Designing a minibinder against a MaoC family dehydratase

Target, a MaoC family dehydratase from Alphaproteobacteria: MESALLALPGGTYVITPQRDAALREALAADPGPGNLAHPIFYYIASQVGMGLTVAELCARCDFNLADGAMITKSDVDFVDDLRVGDEYAVTGEIVSLIRKPSRTFGAVDVLTYRLRLTHPNRGLAATCVNEWILPQKGASA

Starting binder, 63 residues: RKRASLKPFFFSDDNSIHFAKFTLRREEEDEVEEEIEFASSSNKNATKQSRKAAEVFLSLLSQ

Here is the predicted structure of the unmutated complex.
């Protein structure tokens, strides 16, 4: 038996026109064509909608956020473009939590979790996989 | 189909970003469509745009 997946609570997220416009302005990006949202909203929507704060996700890994978590990557595969104004369902799971040696910290935990954004009428739009490093400063190995 | 990546930033009680980069790529054409840099307000070597981008990005995350 491989590692078990632990479901995240999930939730919903609406990419409002105001938030998309504010983000595009800050990025010096063009206005979106039609009702398409900026693709960076994959991260915002999934993180805000996953049903846990960053601190709570860390706590599920027995990690205190005050010790400093680092995202090392977030990779997303878009099946469909994200749209402004519609309510996405956010689902996801913790994929793995693996203790590894680290030259910098002695040891780290590597957290991998996956999130999905599903449009109410169009189905799955995006799947992302996020990787965090959780330093184990002074912890017993 | 499109793929994107967001490269590293830091979480802590102060919720800071030192540097992050977003890259959007169209996989069929192996072509980068967009790159965005995010930098902390304290990174004096970063552009004004990248610091503003990080500020708005973090604000949206903390709603």
């Amino acid at each position: 038996m491989e590692s078990a997946l632990l479901a995240l609570p999930g939730g919903t997220y609406v990419i409002t026109p105001q938030r998309d416009a504010a983000l595009r302005e800050a990025l010096a990006a063009d206005p979106g064509p039609g009702n398409l949202a900026h693709p960076i909203f994959y991260y915002i929507a999934s993180q805000v909608g996953m049903g846990l704060t960053v601190a709570e996700l860390c706590a599920r890994c027995d990690f205190n956020l005050a010790d400093g978590a680092m995202i090392t990557k977030s990779d997303v595969d878009f099946v469909d473009d994200l749209r402004v104004g519609d309510e996405y369902a956010v689902t996801g799971e913790i994929v793995s939590l693996i203790r590894k040696p680290s030259r910098t910290f002695g040891a780290v935990d590597v957290l991998t979790y996956r999130l999905r954004l599903t449009h109410p009428n169009r189905g799955l739009a995006a799947t992302c996989v996020n990787e965090w490093i959780l330093p184990q400063k002074g912890a017993s190995a | 189909r499109k793929r994107a990546s967001l490269k590293p930033f830091f979480f802590s009680d102060d919720n800071s970003i030192h540097f992050a980069k977003f890259t959007l790529r169209r996989e069929e054409e192996d072509e980068v469509e967009e790159e965005i840099e995010f930098a902390s307000s304290s990174n004096k070597n970063a552009t004004k745009q990248s610091r503003k981008a990080a500020e708005v990005f973090l604000s949206l995350l903390s709603q």

The site has two parts. A target strand, A69 to F78, pairs with the binder's first two strands through backbone hydrogen bonds. Beside it, a largely hydrophobic patch, including target L23, L27, P39, I40, Y43 and I44, meets the binder's helix and remaining strands.

All structures and binding outcomes here are computed, not measured. Each round mutates the incumbent, the best design so far, which is replaced only when a variant ranks higher.

1. With F57->L, is the binder predicted to become less sticky? No, about equally sticky. On the binder's helix, F57 lies against target I40, Y43 and I44, while leucine reaches only I44. A smaller hydrophobic side chain apparently suffices.

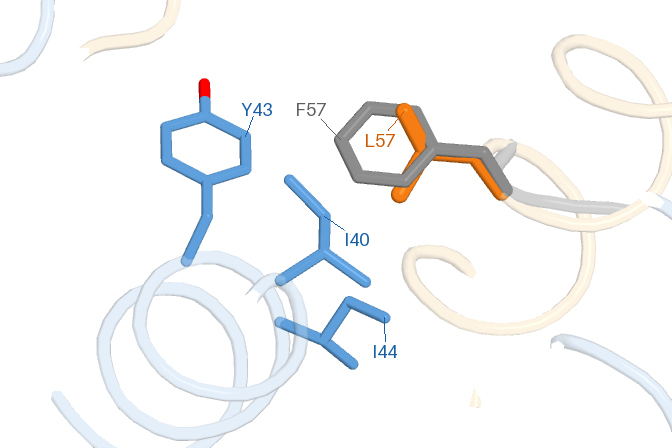
F57->L beside target I40, Y43 and I44, with the old side chain gray, the new one orange and target residues blue. Each close-up shows one of several predicted models, with close polar atoms joined by dashes; the text goes by what most predictions agree on, which may be fewer bonds.

2. Is L6->S/E34->N/F57->K a better predicted binder than the incumbent? No, a far poorer one, with no reliable pose. In the incumbent, first-strand L6 and helix F57 both cover target I40 and Y43, and fourth-strand E34 hydrogen-bonds to target H38. Polar replacements probably suit the hydrophobic patch badly, though no single mutation can be blamed.

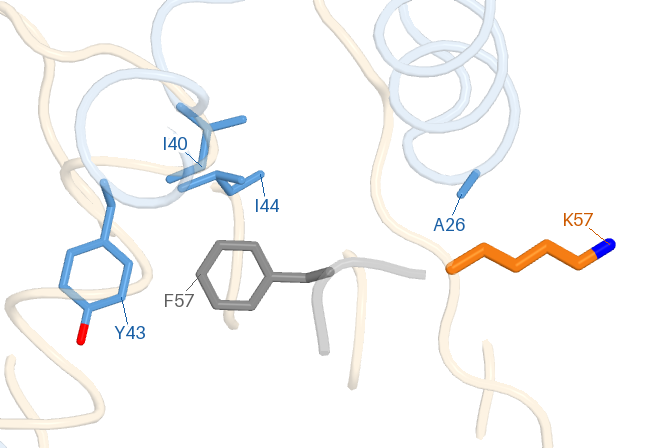
F57->K, overlaid on the earlier pose, near target I40, Y43 and I44.

3. Does K2->V/F9->D/D13->W improve modelled binding? No, it is neither better nor worse. First-strand V2 keeps the backbone bond to target F78. Second-strand D9 gives up target Y43 and I71, but loop residue W13 trades target A66 for a broad surface including Y43, V54, I71 and W132. Gain and loss may cancel.

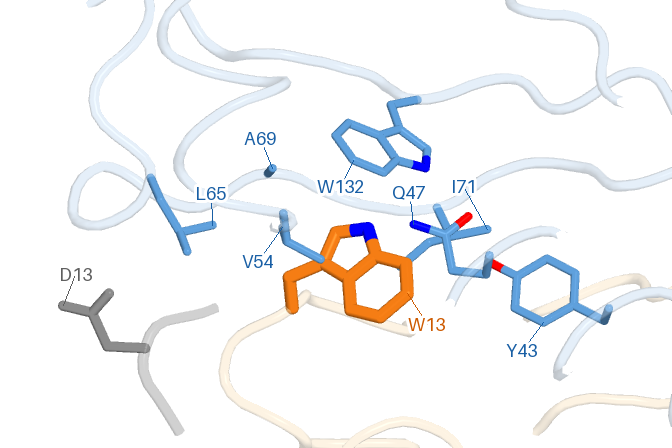
D13->W among target Y43, Q47, V54, I71 and W132.

4. What happens when the binder carries L24->D/V56->S/L61->A? Predicted binding deteriorates sharply, and the binder's placement becomes uncertain. In the incumbent, third-strand L24 touches target P39; on the helix, V56 meets target L23 and A26, and L61 meets target Y43, I44 and Q47. Removing so much hydrophobic surface together is the likely cause.

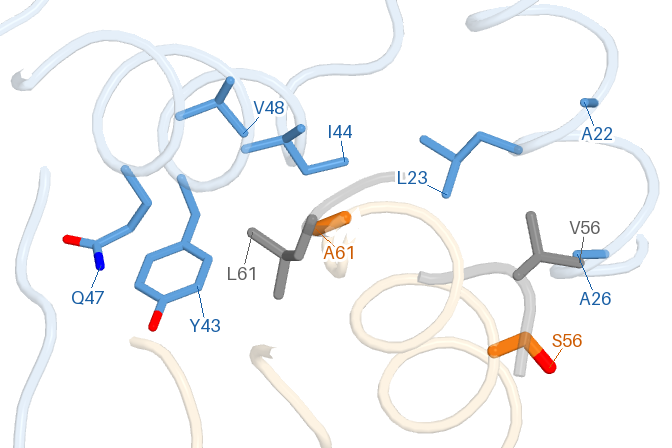
L61->A and V56->S near target L23, A26, Y43, I44 and Q47.

5. Is it true that S12->G leaves predicted binding unaffected? Yes, essentially. This loop serine only grazes target L65, and glycine makes no lasting contact, so there seems little to lose.

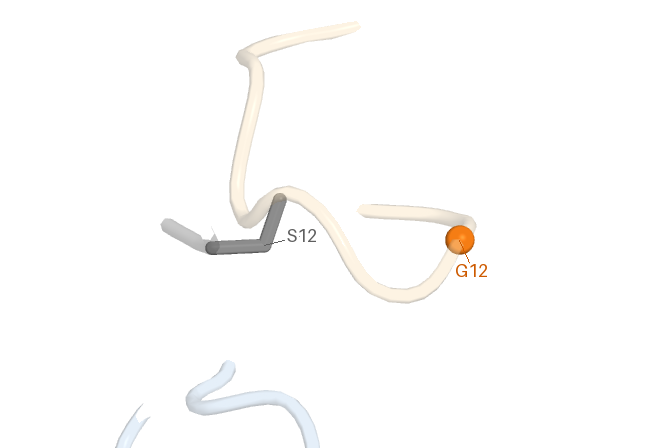
S12->G, with no target residue close enough to draw.

6. Which is expected to bind more tightly, F10->Y or the incumbent? Neither; they look equivalent. Either ring on the second strand rests against target M70, and the added hydroxyl finds no partner on the target.

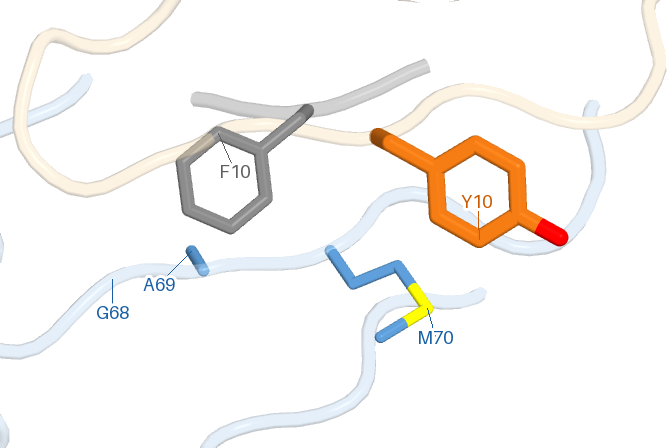
F10->Y beside target G68, A69 and M70.

7. With L6->P/F10->I/F22->M, does the modelled binder become less sticky? Yes, less sticky. Proline, lacking an amide hydrogen, loses the first strand's backbone bond to target S74, along with packing against I40 and Y43. Binder I10 meets target G68 instead of M70, and third-strand M22 keeps target I40 but loses H38, P39 and Y42. Any of these could contribute.

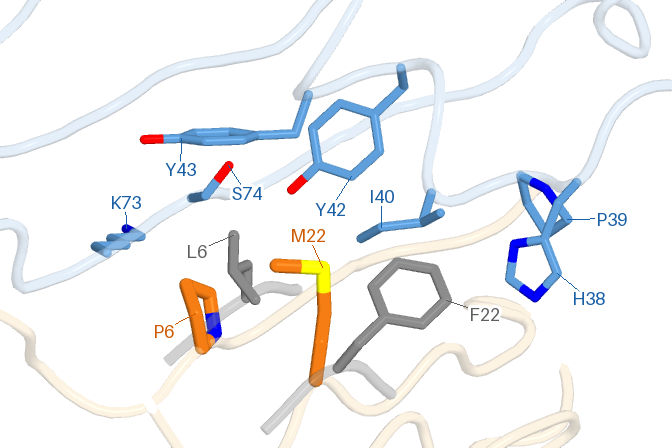
L6->P and F22->M near target H38, P39, I40, Y42, Y43 and S74.

8. Is P8->G a better predicted binder than the incumbent? Yes, and it becomes the incumbent. Either residue, in the loop between the first two strands, merely brushes target I71 and T72. Nearby contacts shift, however: binder F9 gains target M70, and binder F10 moves from M70 to I71. Glycine's flexibility may let the second strand settle differently.

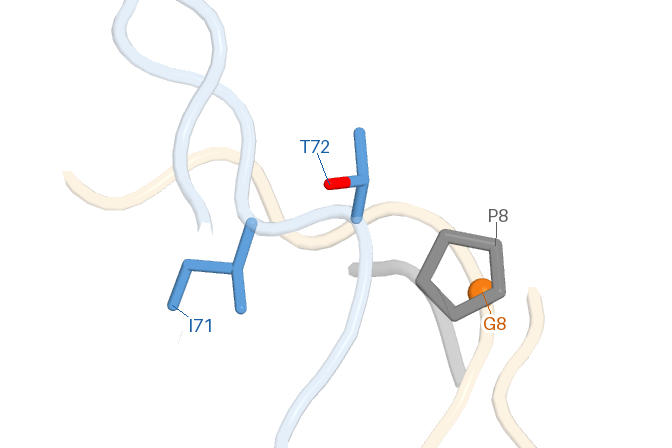
P8->G beside target I71 and T72.

9. Does L24->W represent an improvement in computed binding? No, it stays level. The third-strand tryptophan spreads from target P39 onto H38, I40 and Y42, but binder F22 loses its hold on P39, I40 and Y42. One ring seems simply to take over from another.

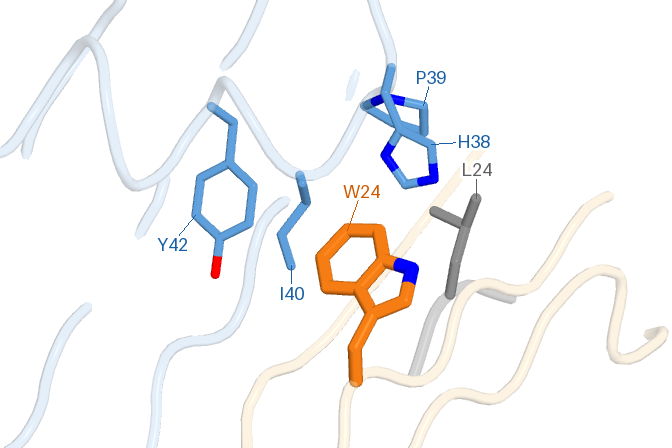
L24->W beside target H38, P39, I40 and Y42.

10. What happens with D13->E/F57->Q/Q63->N? Predicted binding falls steeply, leaving no dependable pose. The loop mutations are conservative, though D13 touches target L65 and Q63 hydrogen-bonds to target R19. As in round 2, the main suspect is a polar residue at binder position 57, facing target I40, Y43 and I44, but it is not tested alone.

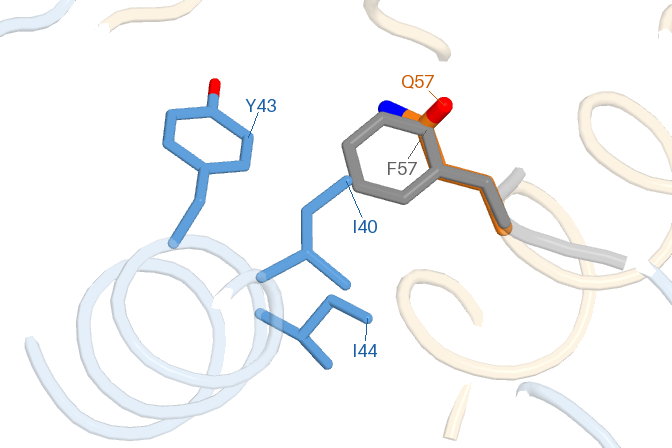
F57->Q near target I40, Y43 and I44.

11. Is it true that L61->Y leaves modelled binding unaffected? No, it drops. The helix tyrosine hydrogen-bonds to target Q47 and reaches V54, but loses I44. Leucine's hydrophobic fit appears to be worth more than the new polar bond.

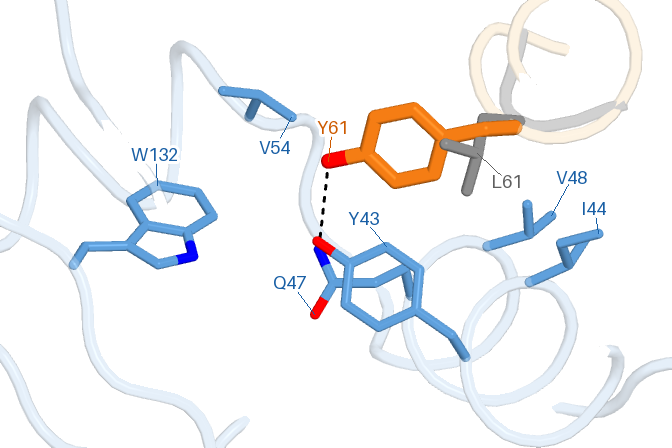
L61->Y among target Y43, I44, Q47 and V54.

12. Compare F11->Y with the incumbent: which is predicted to bind more tightly? The variant, which is carried forward. Both rings lie against target M70 in this pose, while neighbouring binder S12 gains a backbone bond to target A69. The benefit may come from better pairing at the end of the second strand.

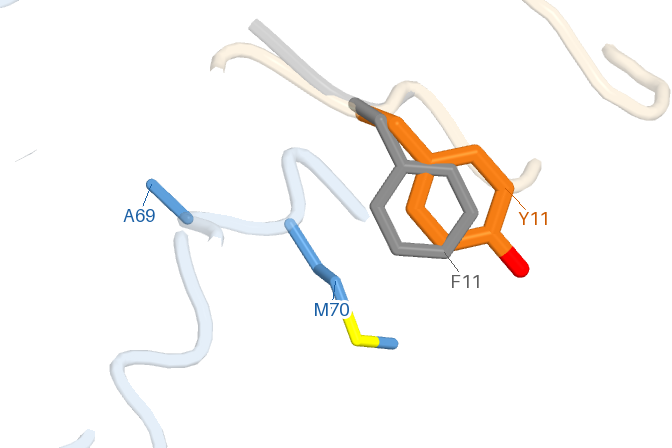
F11->Y beside target A69 and M70.

13. With R1->Q/L24->M, is the binder expected to become less sticky? Yes, less sticky. Terminal Q1 still touches target V79, and third-strand M24 keeps target P39 while adding F78. These contacts do not explain the decline.

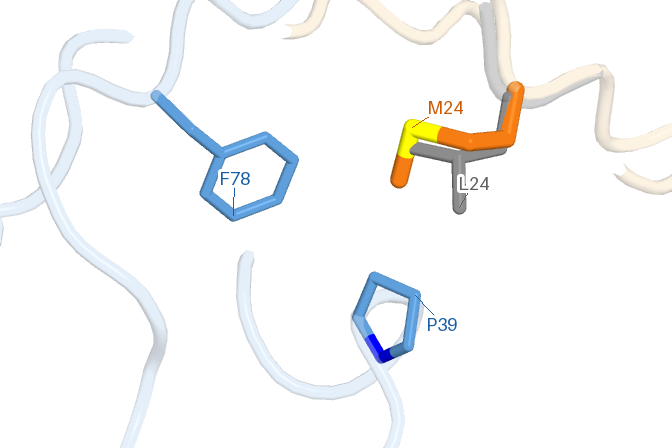
L24->M beside target P39 and F78.

14. Is E27->K/V56->A a better binder in the prediction? Yes, and both mutations are kept. Loop residue E27 has no stable partner, whereas lysine forms a salt bridge with target D77. On the helix, alanine retreats from target L23 and A26. The charge pairing is the more plausible benefit, but the two effects are not separated.

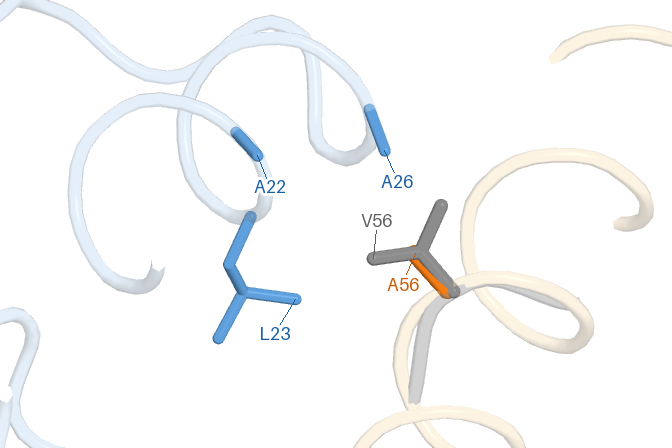
V56->A near target A22, L23 and A26.

15. Does F38->H improve predicted binding? No, it is a large regression, with no trustworthy pose. Fourth-strand F38 sits against target L27 and I40. Histidine, smaller and more polar, probably matches these aliphatic side chains poorly and may also unsettle the binder's fold.

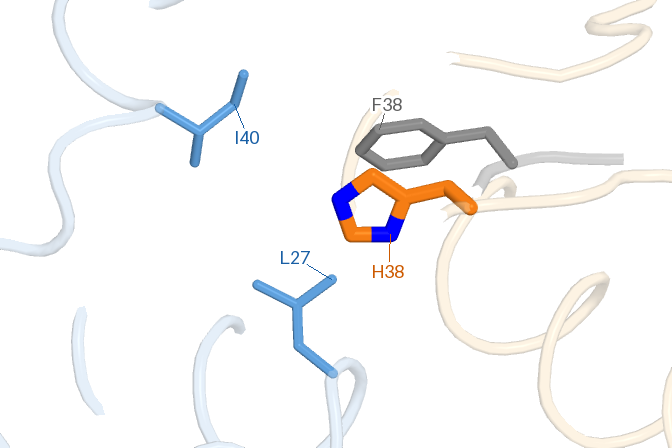
F38->H near target L27 and I40.

16. What happens when the binder carries F9->L? Binding is expected to stay level. In this incumbent, second-strand F9 only skims target I71. Leucine picks up target M70 while binder F10 loses its backbone bond to target I71, possibly an even trade.

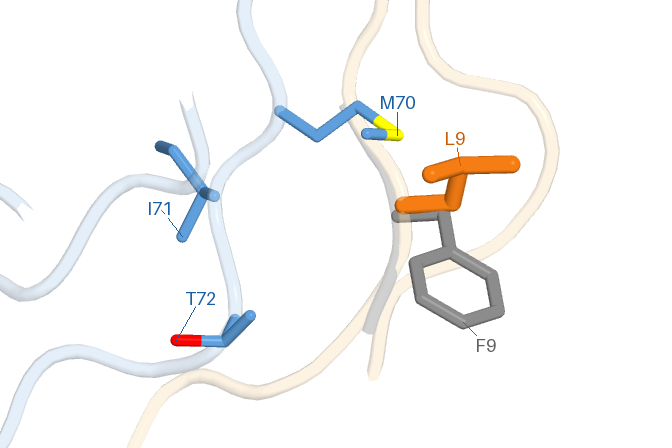
F9->L beside target M70, I71 and T72.

17. Is it true that R3->K/K52->L/L61->Y leaves computed binding unaffected? No, it drops a long way. First-strand position 3 and helix position 52 make only glancing contact before and after. Binder Y61 again bonds to target Q47 and loses I44, this time losing Y43 too. That echoes round 11, though the other mutations may deepen the fall.

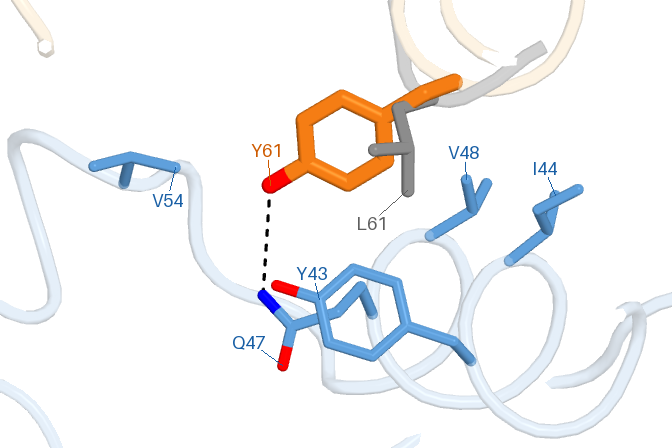
L61->Y near target Y43, I44, Q47, V48 and V54.

18. Which has the tighter predicted binding, S5->R/I36->V/S50->Q or the incumbent? Neither; they are on par. First-strand R5 forms a salt bridge with target D75 but approaches the positive target K73, so repulsion may offset attraction. Fourth-strand V36 retains target L27, and helix position 50 has no steady contact either way.

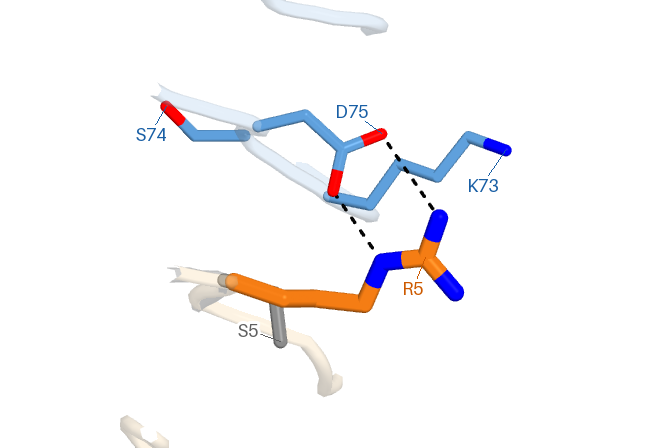
S5->R beside target K73, S74 and D75.

19. With F10->Y/E33->I/S50->Q, does the modelled binder become less sticky? No, it becomes stickier and takes over as incumbent. Second-strand Y10 lies against target M70, giving up F10's packing and backbone bond with target I71, and binder K2 gains a salt bridge to target D81. Fourth-strand position 33 and helix position 50 engage the target neither before nor after. The cause is unclear: F10->Y is neutral in round 6, and both S50->Q and that salt bridge appear in the level result of round 18.

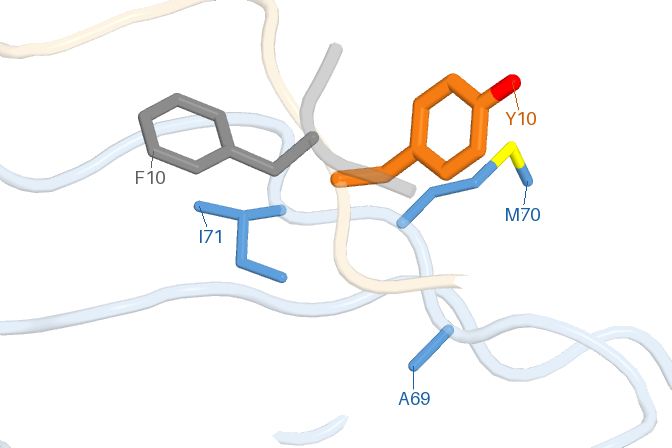
F10->Y beside target A69, M70 and I71.

The best design comes from round 19 and carries P8->G/F10->Y/F11->Y/E27->K/E33->I/S50->Q/V56->A. Its predicted binding is far better than the starting binder's, and its interface is modelled with confidence.

Final binder: RKRASLKGFYYSDDNSIHFAKFTLRRKEEDEVIEEIEFASSSNKNATKQQRKAAEAFLSLLSQ

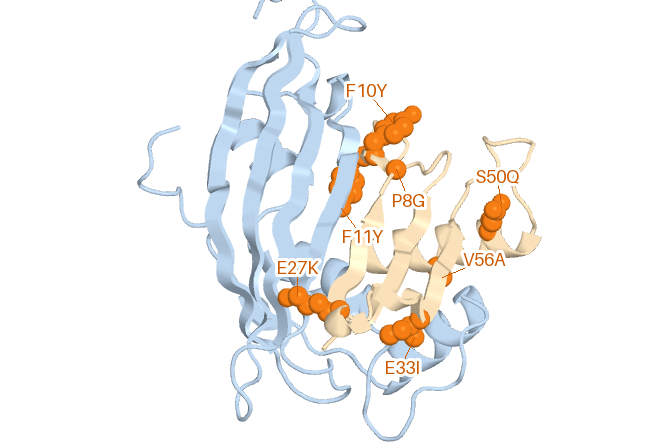
The whole final complex, with the target pale blue, the binder pale orange and side chains that differ from the start as orange spheres.

Along the target's strand, the predictions favor backbone pairing: in the final model, binder K2, A4, L6, F9 and Y11 bond to target F78, V76, S74, I71 and A69 respectively. They also favor glycine at binder position 8 and tyrosine at 11, whose ring ends up against target V54, I71 and W132, although second-strand contacts shift between models. Binder lysines 2 and 27 complement target D81 and D77, but neither salt bridge is shown to help alone.

Over the helical patch, the predictions favor a hydrophobic binder face: leucine at 6, 24 and 61, phenylalanine at 22 and 38, and phenylalanine or leucine at 57. Binder L60 also covers this patch but is never varied. They disfavor histidine at 38 and tyrosine at 61, as well as combinations that put polar residues on this face, proline at 6, or methionine at 22 or 24.